The target was the ribosomal processing cysteine protease Prp from Eubacterium, possibly a single domain of it. The site lay along a helix and the neighbouring strands and loops, and the binder was a 117-residue nanobody. All structures and effects on binding described here were computed rather than measured, and they may be mistaken.

Target sequence: MTNITFYKTNNSFVGFRVLGHSGYAEEGSDIVCAGISVLTINFINSVDSFTNDKFILNENPDKALIEFKFKSKSSEQSQLLFKSLALGLNDLYEENRDFISLDYKEV

Starting nanobody: QVQLQESGGGLVQAGGSLRLSCAASGSISSFFFLGWYRQAPGKQRELVAVILGRFIYPADSVKGRFTISRDNAKNTVYLQMDSLRPEDTAVYYCNARVGLFSRDGYWGQGTQVTVSS

Predicted starting complex, target first:
């Protein structure tokens, strides 16, 4: 089970967390994990390439964890990129409910 | 199967520099996650710097002092460590992964870095 949490404040995205299983991969989840990885990497690279927004990345392979948080209020460009990430991850979640848990958390 | 071997650690005085190398026994071009991590005695292993596809991220504690790079032709990942401090003392580990999850990932055995005051 991969747990995806989007962090929001006053209807704006401020970050996300992806937490997967470490040490034991479920059979049939490889393509799902690849999809999550590509969408997540592309989002981070896009924020870095197309915006001046600053962020903190917490990454721990022992826990299969990646967490992204903006340091301050993000640009409209970053919000669009976040909406795109959420669209893609929601689509994966809808087709793969056995492998993905997805929620939104007000912070 | 890929094996990773770190080298370049040692004893250095504060303010000094070291360059760590992580040599892979096979191609690293397909790994989207290449990183350096460190573990001090009694502490959890922590991120030092990572390459995520095209994006290079040094952790805040080392930003401006440490630089991660890769050479796909030599199948090697580097960590250039400048302005070293005693709190940088740790075992440094290299990690390579295809994606976010460690299932297809590999760890080196580590190299000791000791920074004396």
């Amino acid at each position: 089970m991969t747990n995806i949490t989007f962090y929001k404040t006053n209807n704006s995205f401020v970050g996300f967390r992806v937490l997967g299983h470490s040490g034991y991969a479920e059979e049939g989840s490889d393509i799902v994990c690849a999809g999550i990885s590509v969408l997540t990497i592309n989002f981070i690279n896009s924020v870095d390439s197309f915006t001046n927004d600053k962020f903190i990345l917490n990454e721990n392979p022992d826990k299969a964890l990646i967490e992204f948080k903006f340091k301050s209020k993000s640009s409209e460009q970053s919000q669009l990129l976040f909406k795109s990430l959420a669209l893609g991850l929601n689509d994966l979640y809808e087709e793969n409910r056995d492998f993905i848990s997805l929620d939104y958390k007000e912070v | 199967q890929v094996q990773l071997q770190e080298s370049g650690g040692g004893l250095v005085q504060a303010g000094g520099s070291l360059r760590l190398s992580c040599a892979a026994s096979g191609s690293i071009s397909s790994f989207f996650f290449l990183g350096w991590y460190r573990q001090a005695p009694g502490k959890q292993r922590e991120l030092v710097a990572v390459i995520l596809g095209r994006f290079i991220y040094p952790a805040d504690s080392v930003k401006g002092r440490f630089t991660i790079s890769r050479d796909n032709a030599k199948n090697t990942v580097y960590l250039q460590m400048d302005s070293l401090r005693p709190e940088d003392t740790a075992v440094y580990y290299c990690n390579a992964r295809v994606g976010l999850f460690s299932r297809d990932g590999y760890w080196g055995q580590g190299t000791q870095v000791t920074v004396s005051s």

Residues were numbered sequentially along each chain, without an antibody scheme. Initially, CDR1 touched target I41, CDR2 lay against target I44 to L57, and CDR3 reached target residues including V18, C33 and S37. The framework met target E59, P61 and D62. Every substitution was made in the nanobody, on the best design so far, called the current lead.

The first step, F55->R in CDR2, made the modelled interaction stronger. The phenylalanine had rested against target I44, D48 and F55. Arginine instead formed a salt bridge with target D48 and a hydrogen bond to S49, while binder Y57 gained contact with target I44 and D48. This polar edge of the helix may have suited a flexible chain better than a ring, although the contacts could not separate adding charge from removing the ring. This design became the current lead.

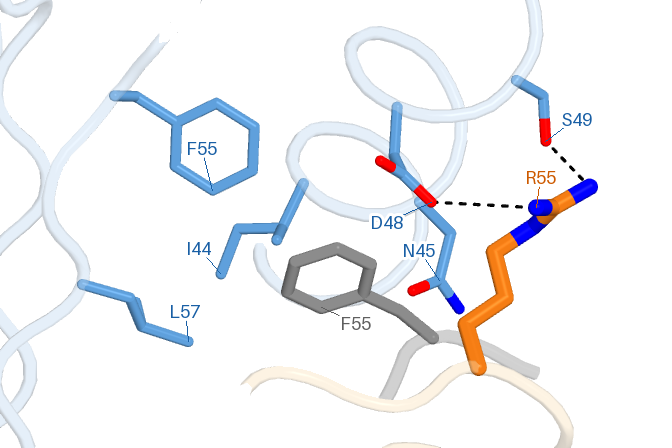
F55->R near target D48 and S49, with the old side chain gray, the new one orange and target residues blue. Here and below, any dashes link polar atoms that lie close in one sampled model; the description keeps to bonds found in a majority of the models.

With R97->K and R103->L together in CDR3, the modelled interface deteriorated. Lysine kept the salt bridge to target E59 but lost arginine's packing on P61. Leucine exchanged a salt bridge with target D30 for contact with S22 and A64. Either change could have been responsible, and the pair was dropped.

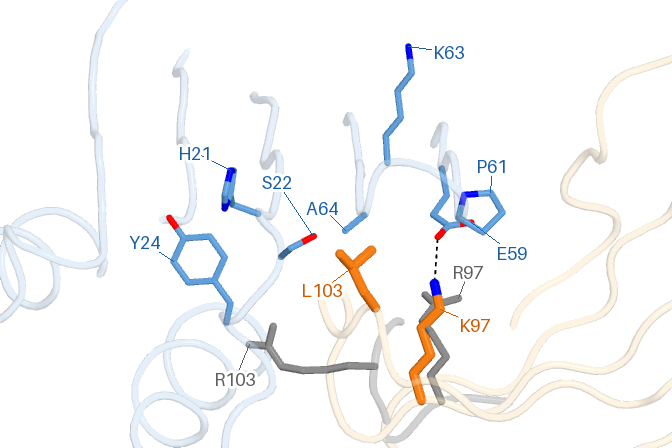
R97->K and R103->L among target S22, E59, P61 and A64.

R97->K alone was also predicted to destabilize the complex. Again the bridge to target E59 survived and the P61 contact disappeared, and framework R45 lost its bridge to target D62. Positive charge was evidently not enough: arginine's longer reach and flat guanidinium group probably let it pair with the acid while lying against the proline. R97 stayed.

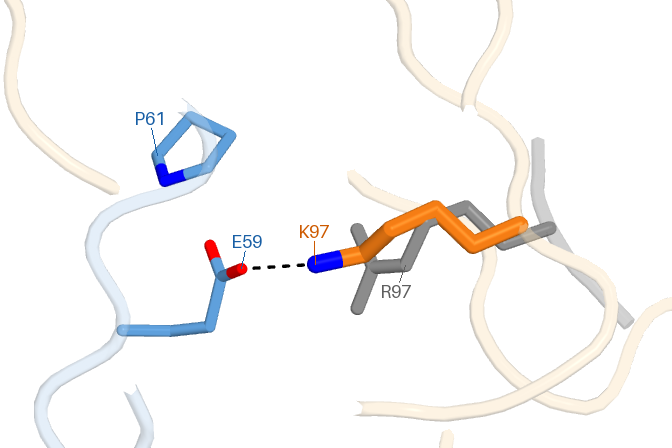
R97->K beside target E59 and P61.

Next came F101->D with R103->H in CDR3, and the modelled interface improved. F101 had contacted target G20, C33, I36 and A64, whereas aspartate kept A64 and hydrogen-bonded to H21. Histidine gave up the bridge to target D30 and only grazed H21 and E27. Binder S102 gained a backbone hydrogen bond with target P61, and W107 a hydrogen bond to D62, suggesting that the loop had settled more favorably. Neither substitution could be credited alone, and both entered the current lead.

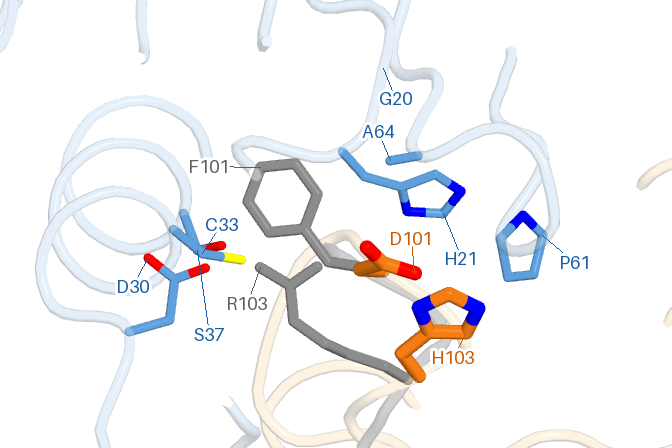
F101->D and R103->H with target G20, H21, D30, C33 and A64.

Combining R97->P and L100->M in CDR3 made the modelled interaction much weaker. No reliable binding geometry emerged, so the new contacts were unknown. Proline could not replace the salt bridge to target E59 and might also have distorted the loop's backbone. The pair was discarded.

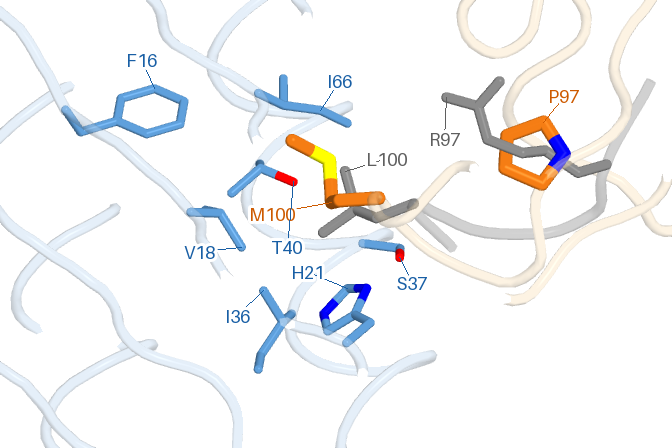
R97->P and L100->M, with target V18, I36, S37 and I66 drawn.

The CDR2 pair L52->M and Y57->F was predicted to destabilize the complex. Methionine left target I44 for L57 and I66, losing the backbone hydrogen bond to N45. Phenylalanine preserved tyrosine's packing but lacked the hydroxyl that had bonded to target N45. A looser hold on the helix was a plausible cause, and the current lead stood.

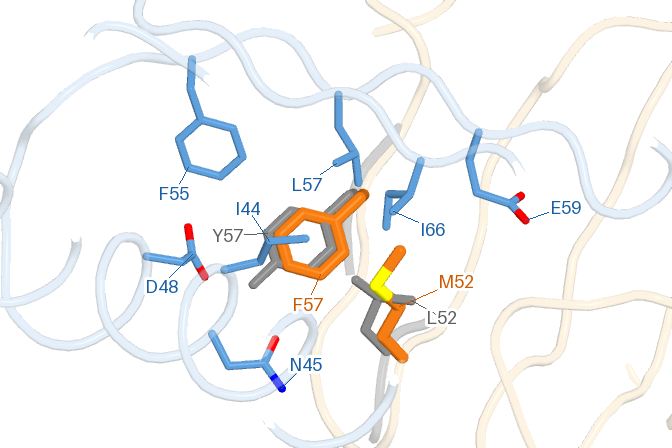
L52->M and Y57->F near target I44, N45, L57 and I66.

After F32->Y in CDR1 and L100->M in CDR3, the modelled interaction was essentially unchanged. Tyrosine lay on target I41 as phenylalanine had. Methionine traded target I36 for V18 while retaining I66 and the backbone bond to S37. These similar side chains apparently did similar work, which pointed to proline as the likelier problem in the earlier R97->P pair. Neither was adopted.

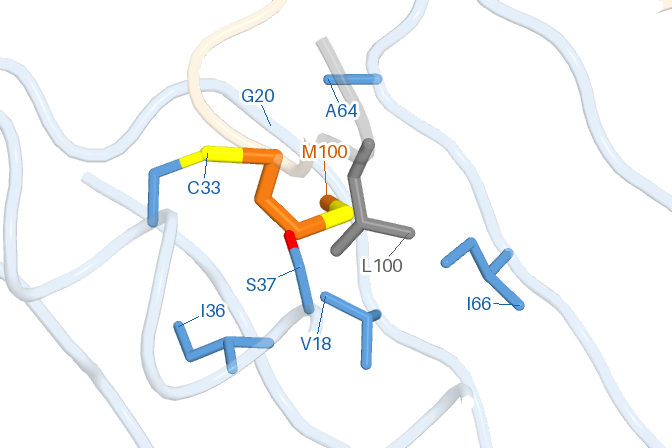
L100->M among target V18, I36, S37 and I66.

The modelled interface deteriorated with Y57->I in CDR2. Isoleucine still touched target F55 and L57 on the strand, but no longer reached I44, N45 or D48 on the helix. Binder R55 also lost packing on target D48 and S49, and new framework contacts did not compensate. A short, branched side chain seemed unable to span helix and strand, so tyrosine remained.

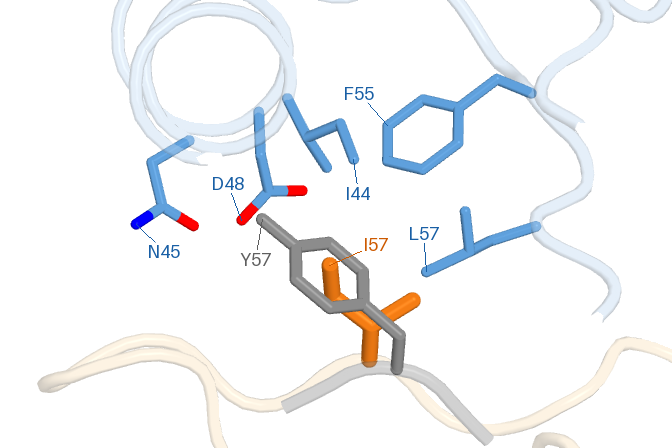
Y57->I with target I44, N45, D48, F55 and L57.

Y57->W in CDR2, together with D104->L in CDR3, was predicted to destabilize the complex severely. Tryptophan kept tyrosine's partners, including the hydrogen bond to target N45, and leucine packed against target E27 and C33, which aspartate had only brushed. However, binder L52 lost target I44, and R55 lost packing on D48 and S49. The larger ring may have crowded its neighbours, but the contacts did not explain so large an effect. Both were rejected.

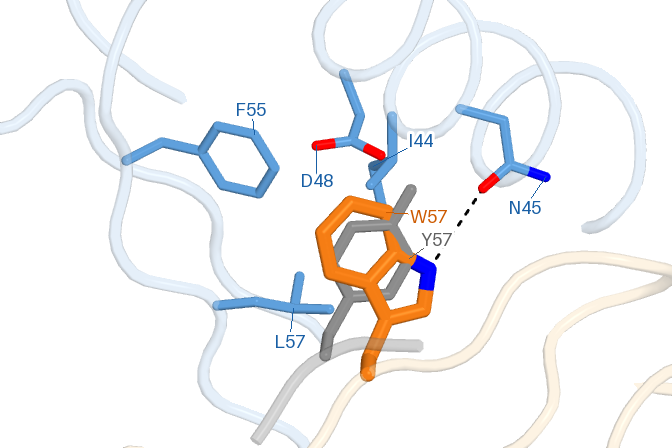
Y57->W with target I44, N45, D48, F55 and L57.

When L52->H in CDR2 was paired with R97->M in CDR3, the modelled interaction became far weaker. The nanobody could not be placed with confidence. A polar ring had replaced the leucine lying on target I44, and a neutral chain had replaced the partner of target E59. Either might have mattered, and neither was kept.

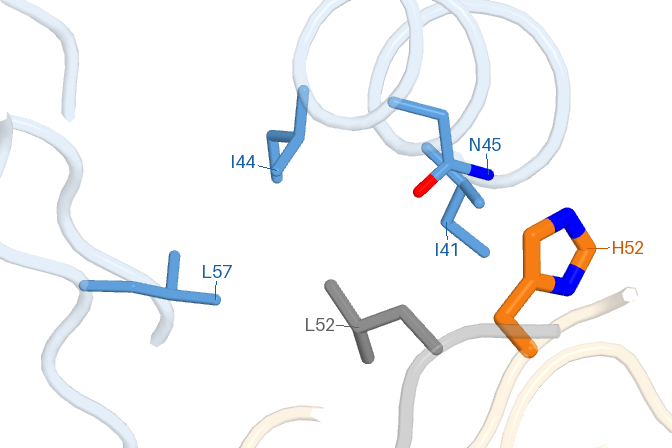
L52->H, with target I41, I44, N45 and L57 drawn.

The reversion R55->F in CDR2 weakened the modelled interaction. Phenylalanine returned to target I44, D48 and F55, giving up the salt bridge and the hydrogen bond to S49. Binder L52 and Y57 both lost contact with target I44, suggesting that the ring competed with them for that surface. The current lead kept arginine.

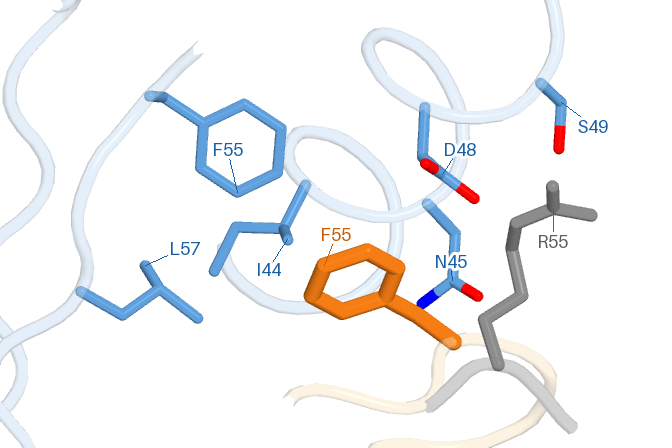
R55->F near target I44, D48, S49 and F55.

L100->Y with S102->N in CDR3 was predicted to stabilize the complex. Tyrosine retained target I36 and S37, gave up I66, and added packing on V18, C33 and A64. It also hydrogen-bonded to target T2 and the backbone of G20, as suited a largely nonpolar pocket with polar groups within reach of a hydroxyl. Asparagine preserved most of serine's contacts with target P61 and D62. Tyrosine therefore looked the likelier contributor, though it was not tested alone. Both joined the current lead.

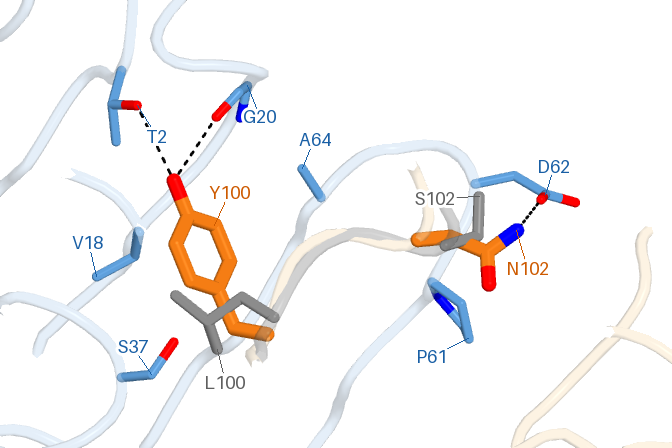
L100->Y and S102->N among target T2, V18, G20, P61 and D62.

With L52->V and Y57->H in CDR2, the modelled interface deteriorated sharply. Valine kept the backbone bond to target N45 but moved from I44 to I41. Histidine held only target F55 and L57, and binder Y100 lost its bond to target T2. Shortening both side chains probably left target I44 poorly covered, and the pair was set aside.

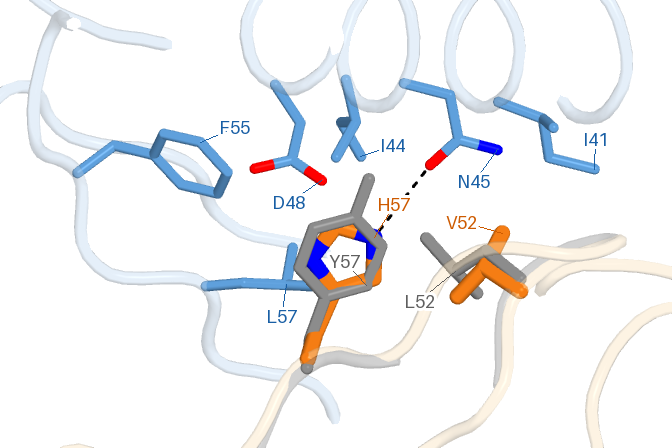
L52->V and Y57->H near target I41, I44, F55 and L57.

Y57->N in CDR2 and D101->I in CDR3 made the modelled interaction much weaker. No dependable arrangement was found. Asparagine lacked the ring that had spanned helix and strand, and isoleucine's side chain could not hydrogen-bond to target H21, but their effects could not be separated. The current lead was retained.

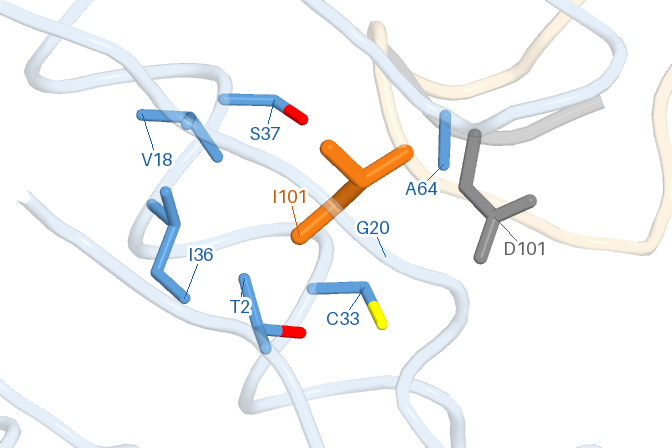
D101->I, with target G20, C33, I36 and A64 drawn.

R55->Q in CDR2 left the modelled interface about as good as before. Glutamine hydrogen-bonded to target D48, S49 and the backbone of N45. A neutral side chain could thus apparently do without the salt bridge, but it offered no clear gain, and arginine stayed.

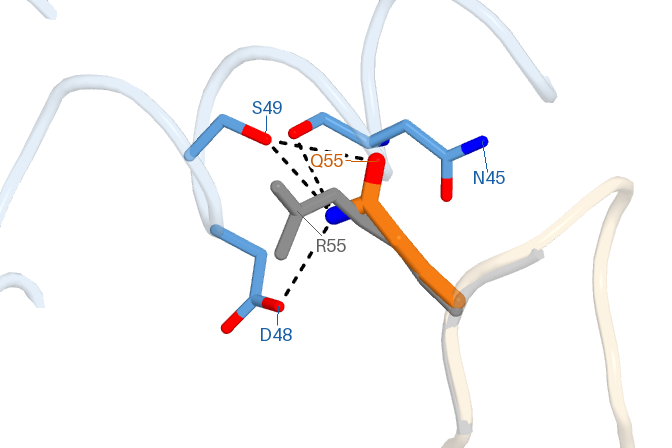
R55->Q beside target N45, D48 and S49.

The CDR3 pair R97->L and Y100->W was predicted to destabilize the complex greatly. The models gave no trustworthy placement. Leucine could not pair with target E59, while tryptophan lacked tyrosine's hydroxyl and may have been too broad for the pocket. Both were discarded.

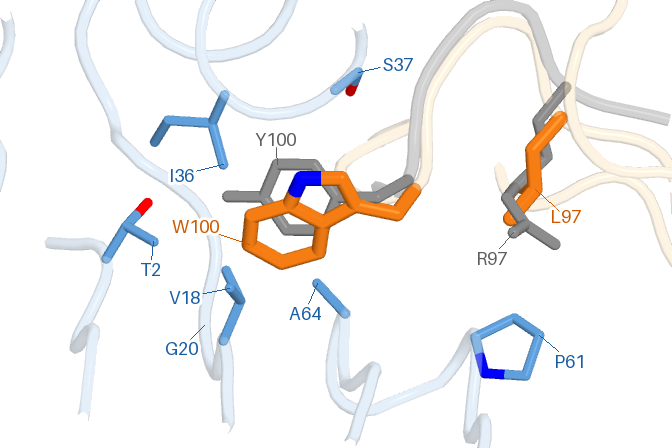
R97->L and Y100->W, with target T2, V18, G20 and P61 drawn.

R55->L in CDR2 was predicted neither to stabilize nor to destabilize the complex appreciably. Leucine packed on target D48 and F55 without arginine's polar bonds. Binder Y57 lost target I44 and exchanged its bond to N45 for one to the backbone of L57, while binder R54 gained a backbone bond to N45. Since charged, polar and aliphatic residues all fared alike here, the earlier gain probably owed more to removing phenylalanine than to the salt bridge. The current lead was unchanged.

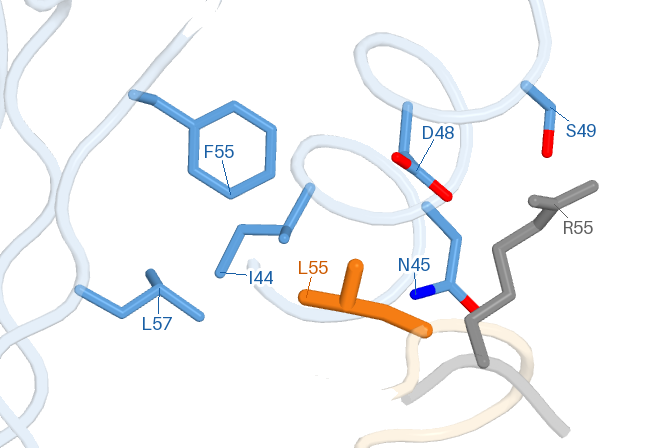
R55->L near target I44, N45, D48 and F55.

The best design overall carried F55->R, L100->Y, D101 from F101->D, S102->N and R103->H. Its modelled interaction was far stronger than that of the starting nanobody, and its interface was predicted with confidence.

Final nanobody: QVQLQESGGGLVQAGGSLRLSCAASGSISSFFFLGWYRQAPGKQRELVAVILGRRIYPADSVKGRFTISRDNAKNTVYLQMDSLRPEDTAVYYCNARVGYDNHDGYWGQGTQVTVSS

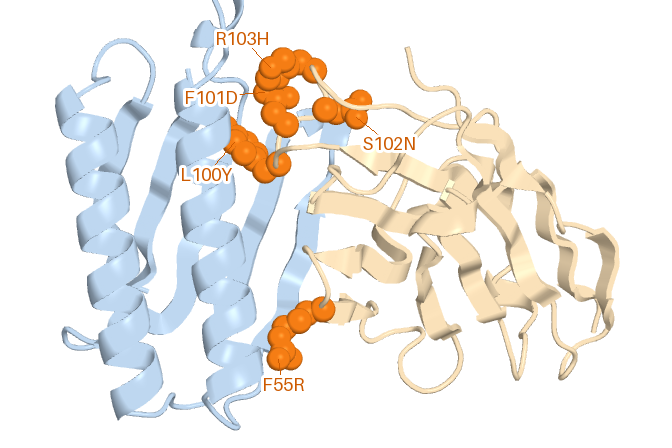
The final complex, with the target pale blue, the binder pale orange and side chains that differ from the start as orange spheres.

The predictions favored a binder that held the helix, the adjoining strand and the pocket together. Arginine at binder position 97 paired with target E59 and lay on P61; even lysine fared worse, and every design with a neutral residue there fared far worse, though always alongside another substitution. Tyrosine at binder 57 spanned helix and strand, with leucine at 52 covering target I44 and F32 and F33 covering I41. In CDR3, the favored combination put tyrosine at 100 into the pocket by target V18 and G20, aspartate at 101 against H21, and a small polar residue at 102 beside P61 and D62. Binder position 55 accepted arginine, glutamine or leucine. The predictions argued against phenylalanine at 55, a short side chain at 57, and any replacement tried for R97.